The target was a ULD domain-containing protein from Tylenchina.

Target sequence: MFTIKVVIERIKPQNCLTCSNEGETILDTFVVVNGEIAFNKLVESVLKDLGMPHLINESKGLIQINNWKPLQFEQITDNLQQPITNLLKEISSNLMLKILTKKYVP

Starting minibinder sequence: SPAEKYLRIMRRFKKRYPKGFEKVEKEFEESGEKDVDTVQDLFFKHFPGKKGFLLFFEFMKEVEQ

The two are predicted to dock like this:
């Protein structure tokens, strides 16, 4: 089990020509996760724990380390079914899961 | 300059991965932006997946020394 910072951010729809409010923060919190969760299940698990299961099919997860540009899971592992702890437990830096969602409007 | 520091570190990596880092170095020198985001893009372009992640992590540790 380890604590990860989670930021959920809304992406404006494609019909927005210039999105001055692009990347609106919906939530900024800490979540305790099971390190045995696979990369391809991480976002689903976090959204369920936060009471937002309706966002699961509308969201994409990114990993941000320190002030690096956020990375797609596919950029950091060739096997999305491996437990997240196999790679992430060796990181001594600040780690954030950024969840980008297309919309959540009622 | 930060660009000179990045190139110096890249040349050390090129000893271990000469073909890939020759391309990274060349494309960095040709880029208009000489920032770390450009380095990150080039690392993952030429070393996709876990390999690029671990190499870039090692690179950033040296930048921060």
């Amino acid at each position: 089990m380890f604590t990860i910072k989670v930021v959920i951010e809304r992406i404006k729809p494609q019909n927005c020509l210039t999105c001055s409010n692009e990347g609106e923060t919906i939530l900024d919190t800490f979540v305790v996760v099971n390190g045995e969760i696979a990369f391809n299940k991480l976002v689903e698990s976090v959204l369920k724990d936060l009471g937002m299961p309706h966002l699961i099919n509308e969201s994409k997860g990114l990993i941000q380390i320190n002030n690096w540009k956020p990375l797609q899971f596919e950029q950091i592992t060739d096997n999305l079914q491996q437990p997240i702890t196999n790679l992430l437990k060796e990181i001594s830096s600040n780690l954030m899961l950024k969840i980008l969602t297309k919309k959540y409007v009622p | 300059s930060p660009a000179e520091k990045y190139l110096r570190i890249m040349r050390r990596f090129k000893k271990r991965y000469p073909k890939g880092f020759e391309k990274v170095e060349k494309e960095f020198e040709e880029s208009g932006e000489k920032d770390v985001d450009t380095v990150q893009d080039l690392f993952f372009k030429h070393f996709p997946g876990k390999k690029g992640f671990l190499l870039f992590f090692e690179f950033m540790k040296e930048v921060e020394q």

Every structure and effect described here came from computational prediction, and none was confirmed by experiment.

The first candidate, Asp41→Glu + Gly49→Glu, was predicted to impair binding. In the starting design, the binder's Asp41, on helix 3, formed a salt bridge with the target's Lys69, while Gly49 lay in a loop that grazed the target from Gln75 to Asp78. The candidate could not be placed reliably on the target. A longer acid may have misaligned the salt bridge, or the loop may have needed glycine's flexibility. The starting design remained the current lead.

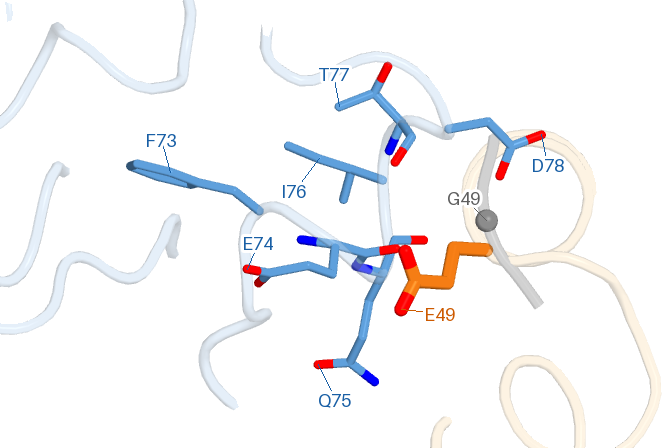
Gly49→Glu laid onto the earlier pose beside target residues Phe73 to Asp78, with the old side chain in gray, the new one in orange and the target in blue. In every panel, a dashed line is a polar contact in that particular model; the discussion ignores those that don't recur across predictions.

With Gln40→Tyr + Phe56→Gln, predicted affinity decreased sharply. The binder's Gln40, on helix 3, had rested against the target's Lys69 and hydrogen-bonded to its backbone, and Phe56, on helix 4, had lain against the target's Trp68. No dependable complex emerged. The pair replaced a flexible amide with a rigid ring and an aromatic contact with a polar group, and either could have been costly.

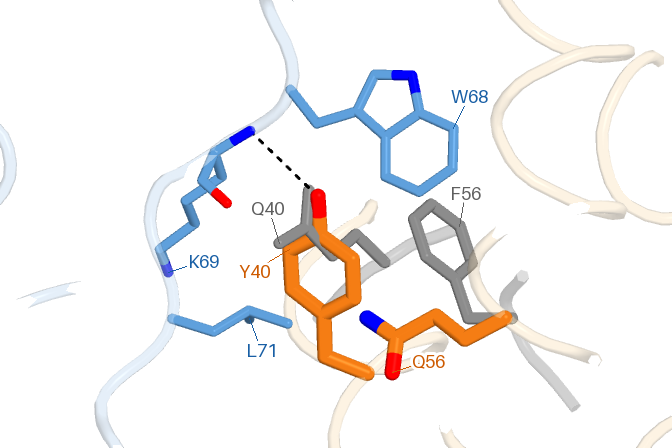
Gln40→Tyr and Phe56→Gln with the target's Trp68, Lys69 and Leu71.

Gln40→Glu + Gly49→Pro + Leu54→Asn + Phe56→Arg was also predicted to bind far worse, and its position on the target was unresolved. Glutamate resembles glutamine in shape but cannot donate a hydrogen bond, which may have mattered at the backbone of the target's Lys69. The candidate also stiffened the loop, put a charge beside the target's Trp68 and removed a leucine that brushed the target's Leu87.

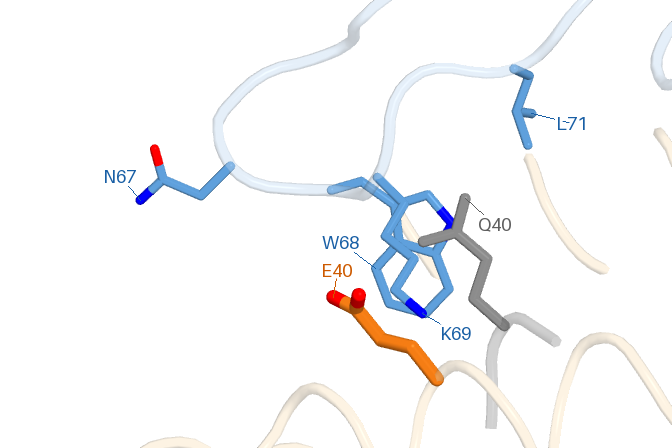
Gln40→Glu with the target's Asn67, Trp68, Lys69 and Leu71.

Computed binding went down steeply for Gln40→Ser + Gly49→Tyr + Lys50→Trp + Phe56→Tyr. Serine was perhaps too short to reach the backbone of the target's Lys69. Bulky rings replaced both the loop glycine and the binder's Lys50, which had leaned on the target's Leu87. With no trustworthy model of the complex, the mild change from phenylalanine to tyrosine could not be judged separately.

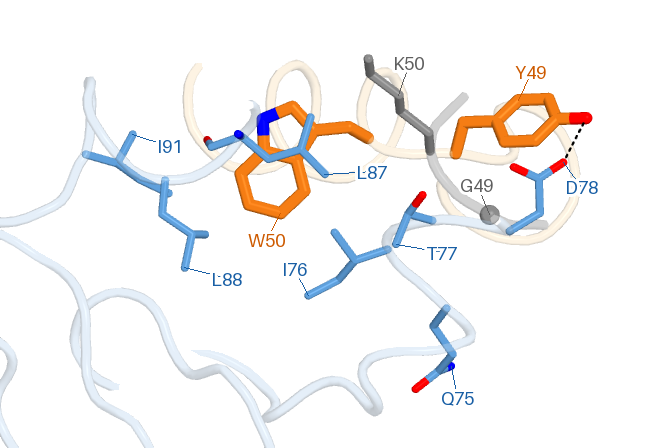
Lys50→Trp and Gly49→Tyr with target residues Gln75 to Asp78, Leu87, Leu88 and Ile91.

Phe57→Ala + Glu64→Asp, both on helix 4, was predicted to improve binding and became the current lead. Alanine kept the contact that phenylalanine had made with the target's Trp68, whereas Asp64 lost the faint contact of Glu64 with the target's Asn66. The binder's Phe53 now reached Trp68, and its Gly49 and Lys50 formed backbone-to-backbone hydrogen bonds with the target's Gln75 and Ile76, respectively. Removing a large ring may have let the helix settle closer, although neither substitution was tested alone.

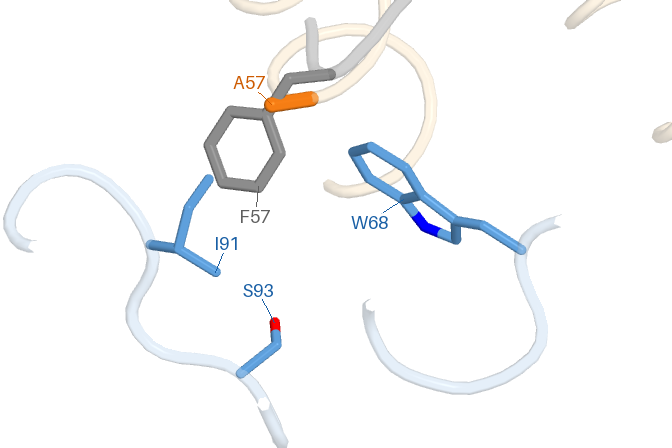
Phe57→Ala with the target's Trp68, Ile91 and Ser93.

For Gln40→Glu + Leu54→Val + Phe56→Leu + Ala57→Leu, predicted affinity fell far below that of the current lead, and no clear binding mode was found. The substitutions on helix 4 were all hydrophobic, but they reshaped the surface facing the target's Trp68 and removed an aromatic ring from it. The hydrogen bond from the binder's Gln40 to the target's Lys69 was again a plausible casualty.

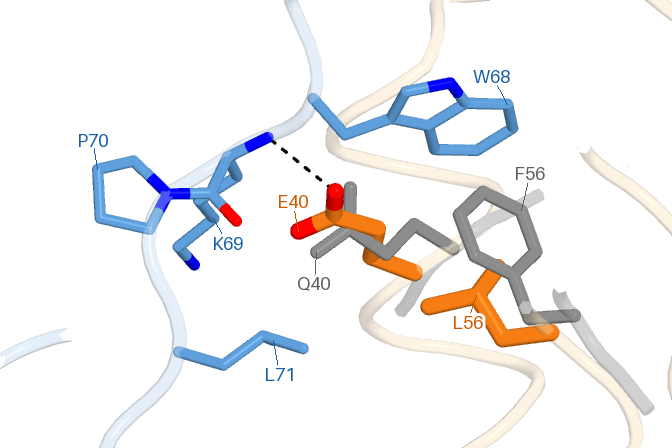
Gln40→Glu and Phe56→Leu with target residues Trp68 to Leu71.

Asp37→Lys + Phe53→Lys + Leu54→Pro + Asp64→Pro was predicted to impair binding severely. The binder's Phe53 had occupied a hydrophobic patch formed by the target's Ile65, Trp68, Leu71, Ile76, Leu87 and Ile91, an unfavorable place for a charge. Lysine at position 37 replaced an acid that touched the target's Lys69, risking repulsion, and the prolines could have disrupted helix 4. Any of these might explain why the candidate had no reliable placement.

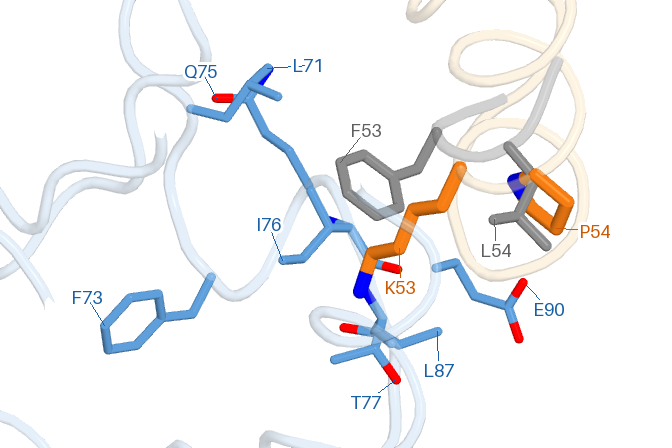
Phe53→Lys and Leu54→Pro laid onto the earlier pose, with target residues including Leu71, Ile76, Leu87 and Glu90.

The candidate carrying Gln40→Phe + Phe53→Ile was predicted to bind much worse, and its docking was uncertain. Isoleucine kept position 53 hydrophobic, but a short, branched side chain probably could not span the patch as a flat ring had. Phenylalanine at position 40, meanwhile, offered no side-chain hydrogen bond to the target's Lys69.

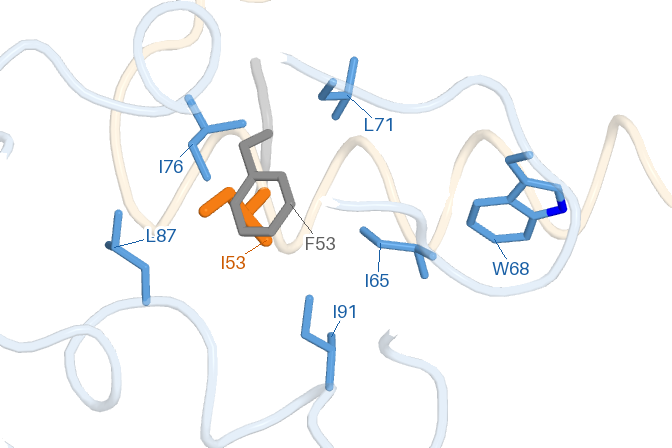
Phe53→Ile with the target's Ile65, Trp68, Leu71, Ile76, Leu87 and Ile91.

A large drop in computed binding followed Phe44→Trp + Phe53→Ser + Phe56→Glu + Asp64→Glu. The binder's Phe44, on helix 3, had contacted the target's Leu71 and was now enlarged, while the rings at positions 53 and 56 gave way to polar groups. No credible complex was obtained, probably because so much hydrophobic surface had gone. Position 64, which reverted to its starting residue, had held no steady contact.

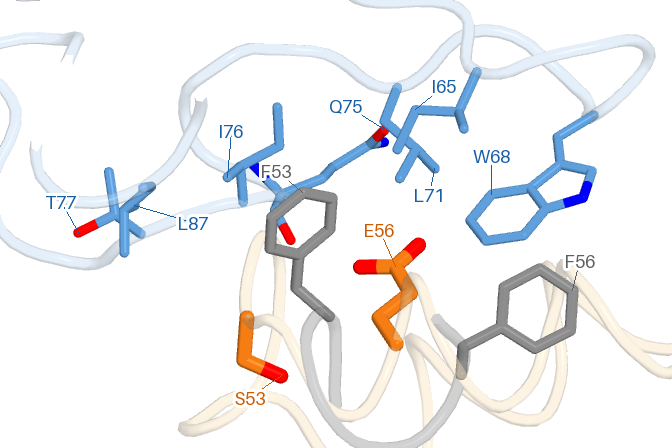
Phe53→Ser and Phe56→Glu with target residues including Ile65, Trp68, Leu71, Ile76 and Leu87.

With Lys50→Leu + Phe53→Trp, predicted affinity again decreased greatly. Tryptophan reached the target's Ile63 and kept Ile65, Ile76 and Ile91, but lost Trp68, Leu71 and Leu87. Leucine touched the target's Leu87 and Glu90 without retaining the backbone bond to Ile76, and the binder's Gly49 switched its own backbone bond from Gln75 to Ile76. The larger ring appeared to sit differently in the patch and may have pushed the neighboring backbone out of register.

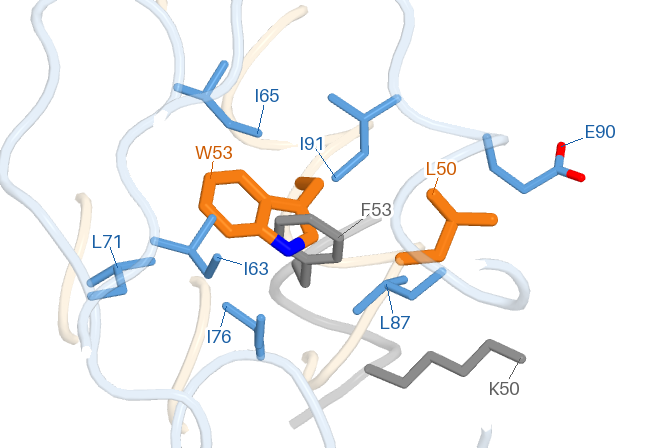
Phe53→Trp and Lys50→Leu with the target's Ile63, Ile65, Leu71, Ile76, Leu87, Glu90 and Ile91.

Phe44→Lys + Phe53→Leu + Phe56→Ser + Met60→Ser lowered computed binding considerably. The binder shifted, leaving Leu53 against only the target's Ile76, and Lys44 gave up the target's Leu71 for a slight contact with Gln75. The backbone bonds from binder positions 49 and 50 disappeared. Ser60 gained a hydrogen bond to the target's Asn66, and both serines and part of helix 3 touched Trp68, but these contacts apparently could not replace the lost hydrophobic core.

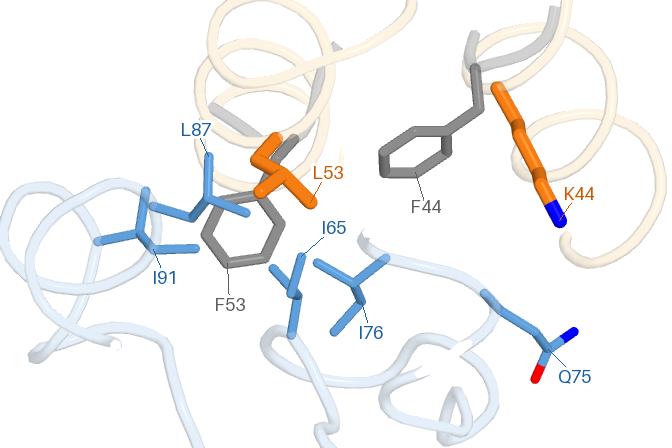
Phe53→Leu and Phe44→Lys, with the old binder laid onto the new pose, near the target's Ile65, Gln75, Ile76, Leu87 and Ile91.

Gln40→Pro + Phe56→Asp was predicted to bind far worse and gave no well-defined complex. Proline removed the side-chain bond to the target's Lys69 and probably distorted helix 3, while aspartate put a short, charged group where a ring had met the target's Trp68.

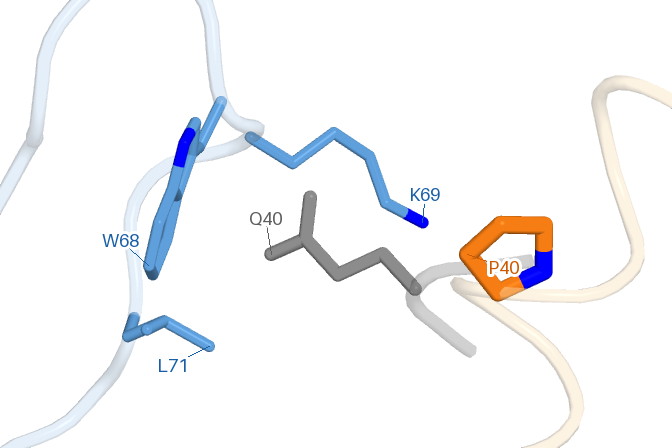
Gln40→Pro laid onto the earlier pose, with the target's Trp68, Lys69 and Leu71.

Predicted affinity increased with Val36→Gln + Met60→Val, and this candidate became the current lead. Valine at position 36 of helix 3 had made no steady contact, whereas the longer glutamine reached the target's Trp68. On helix 4, Val60 kept methionine's contact with Trp68 and added the target's Ile65 and Asn66. The binder's Tyr6 and Val39 also met Trp68 as Phe53 and Ala57 left it, and Gln40 gained the target's Leu71. Together, the substitutions seemed to enclose the exposed tryptophan from more sides.

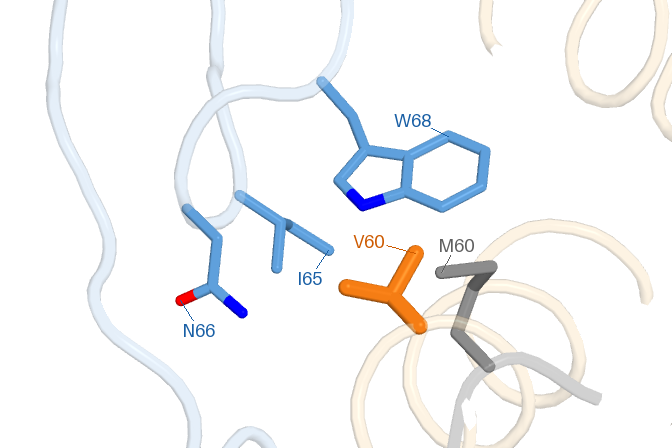
Met60→Val with the target's Ile65, Asn66 and Trp68.

Gln36→Glu + Phe56→Thr was predicted to impair binding strongly. Glu36 still touched the target's Trp68, although it now presented a charge. In the current lead, the binder's Phe56 bridged the target's Ile65, Trp68 and Leu71, but threonine reached only Ile65. The binder's Gln40 also slipped from the target's Lys69 toward Trp68, and Gly49 lost its backbone bond. Loss of the bridging ring was the likelier cause, though the added charge could have contributed.

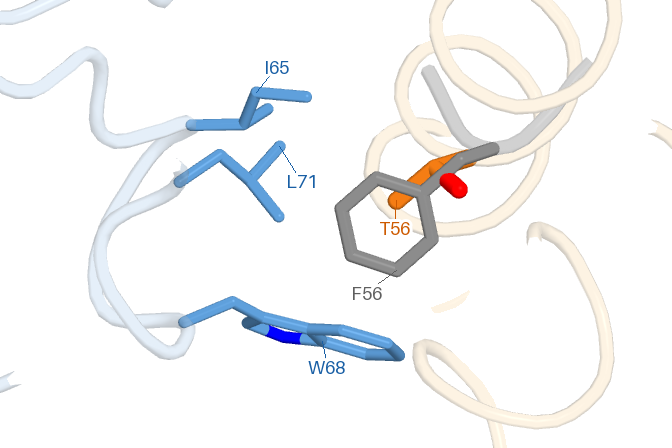
Phe56→Thr with the target's Ile65, Trp68 and Leu71.

Computed binding went up with Ile9→Thr + Lys23→Ala + Pro48→Lys + Lys50→Glu, and all four were carried forward in the current lead. Only position 50, at the start of helix 4, was in steady contact with the target. Glutamate preserved the backbone bond to the target's Ile76 and the contact with Leu87, and added hydrogen bonds to Thr77 and Gln82. The binder's Gln36 also formed hydrogen bonds with the target's Asn67, although Gly49 lost its bond to Gln75. An acceptor seemed well suited to this polar rim, but indirect effects of the other substitutions could not be excluded.

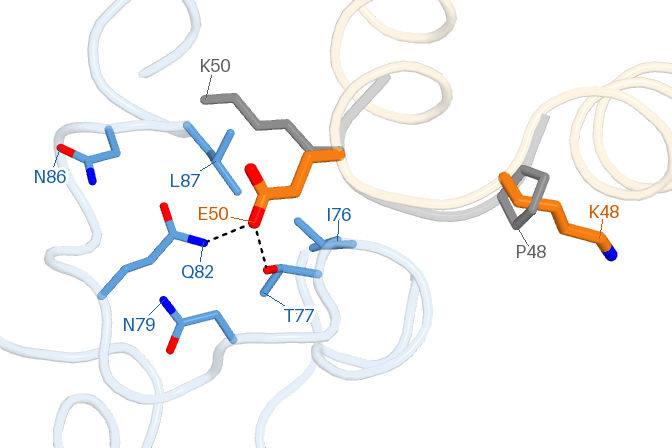
Lys50→Glu and Pro48→Lys with the target's Ile76, Thr77, Asn79, Gln82, Asn86 and Leu87.

Asp41→Ala + Phe53→Pro brought a large decrease in predicted affinity. Alanine abolished the salt bridge with the target's Lys69, and proline kept the target's Ile76, Leu87 and Ile91 while losing Ile65, Leu71 and Leu88. The binder moved, breaking the bonds from its Gln36 to Asn67 and from its Glu50 to the Ile76 backbone. New contacts from its Lys48 to the target's Glu74 and Gln75 apparently did not compensate for two weakened anchors.

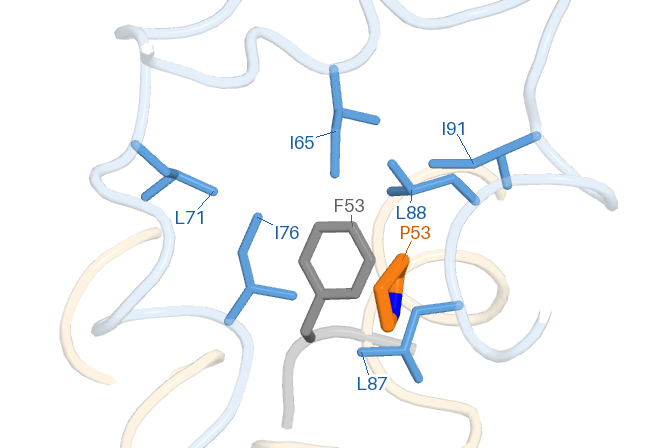
Phe53→Pro with the target's Ile65, Leu71, Ile76, Leu87, Leu88 and Ile91.

Asp37→Phe + Phe56→Met was likewise predicted to bind much worse. Phe37 lay against the target's Lys69, which aspartate had only grazed. Methionine, however, retained only the target's Leu71, losing Ile65 and Trp68, and the binder's Gln36 lost its bonds to Asn67. Although the binder's Phe59 now reached Trp68, the result suggested that hydrophobicity at position 56 was not enough without the ring's shape.

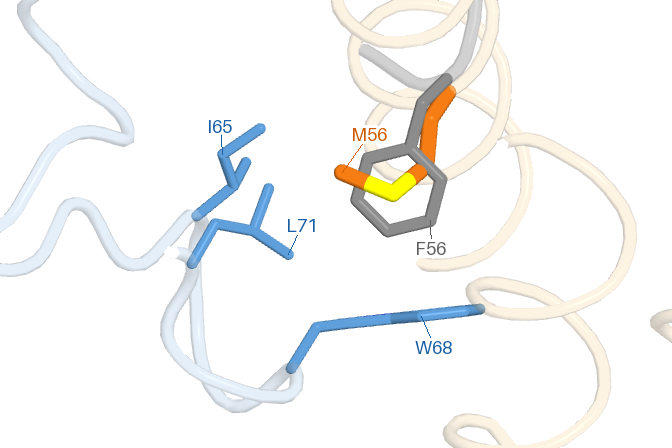
Phe56→Met with the target's Ile65, Trp68 and Leu71.

Leu54→Val + Ala57→Met left predicted affinity essentially unchanged and was not adopted. Methionine made firmer contact with the target's Ile91 than alanine had, while valine largely withdrew from the target's Leu87. The binder's Phe53 lost Leu87 and Ile91, its Glu50 lost the backbone bond, and its Phe59 gained Trp68. Gains and losses may have cancelled, and position 57 evidently could hold more than a methyl group.

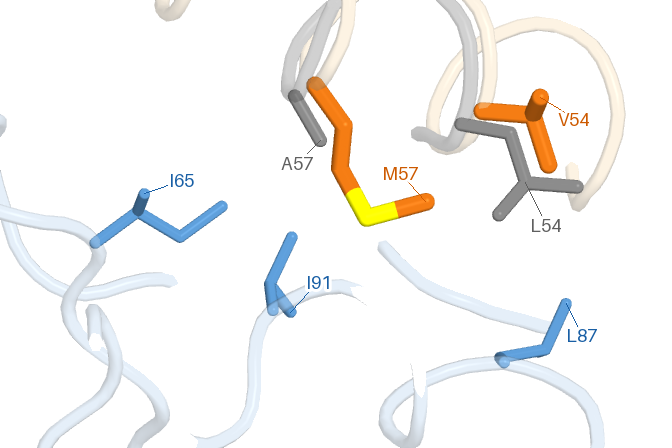
Ala57→Met and Leu54→Val with the target's Ile65, Leu87 and Ile91.

Computed binding also stayed about level with Ala57→Gln + Val60→Ala, so the current lead was retained. Glutamine lay against the target's Ile65 and hydrogen-bonded to the backbone of Leu87, and alanine preserved valine's contact with the target's Trp68. The binder's Phe53 lost Ile65 and Ile91 and its Tyr6 lost Trp68, which may have offset the new bond.

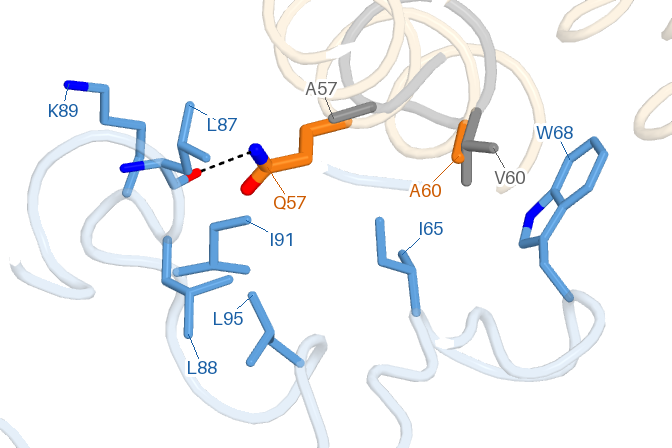
Ala57→Gln and Val60→Ala with target residues including Ile65, Trp68, Leu87 and Ile91.

The best design overall therefore carried Ile9→Thr + Lys23→Ala + Val36→Gln + Pro48→Lys + Lys50→Glu + Phe57→Ala + Met60→Val + Glu64→Asp. It was predicted to bind far better than the starting design, through a confidently modelled interface.

Final sequence: SPAEKYLRTMRRFKKRYPKGFEAVEKEFEESGEKDQDTVQDLFFKHFKGEKGFLLFAEFVKEVDQ

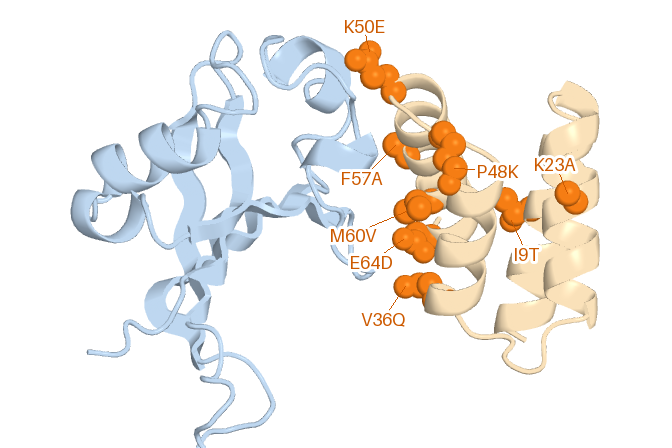
The final complex, with the target in pale blue, the binder in pale orange and the side chains that differ from the start as orange spheres.

Taken together, the predictions favored a binder anchored by two phenylalanines on helix 4. Phe53 filled the target's patch of Ile65, Leu71, Ile76, Leu87, Leu88 and Ile91, and Phe56 bridged Ile65, Trp68 and Leu71. The binder's Phe44 and Leu54 extended this hydrophobic surface, while its Tyr6, Val39, Val60 and Val63 gathered around the target's Trp68. Position 57 accommodated alanine, methionine or glutamine, and position 60 valine or alanine.

Around this core, the predictions favored polar side chains with specific partners: glutamine at binder position 36 for the target's Asn67, glutamine at 40 for the Lys69 backbone, aspartate at 41 for the Lys69 charge, and glutamate at 50 for Thr77 and Gln82. In the final model, the binder's Asp64 also hydrogen-bonded to the target's Asn66 and Trp68.

The predictions argued against replacing Phe53 or Phe56, even with other hydrophobic or aromatic residues, against altering Gln40, Asp41, Phe44 or the loop's Gly49, and against prolines in the contacting helices. Because substitutions were always made in combination, these preferences were inferred, and they were best supported at positions 40, 53 and 56, where many different replacements all accompanied large losses in predicted affinity.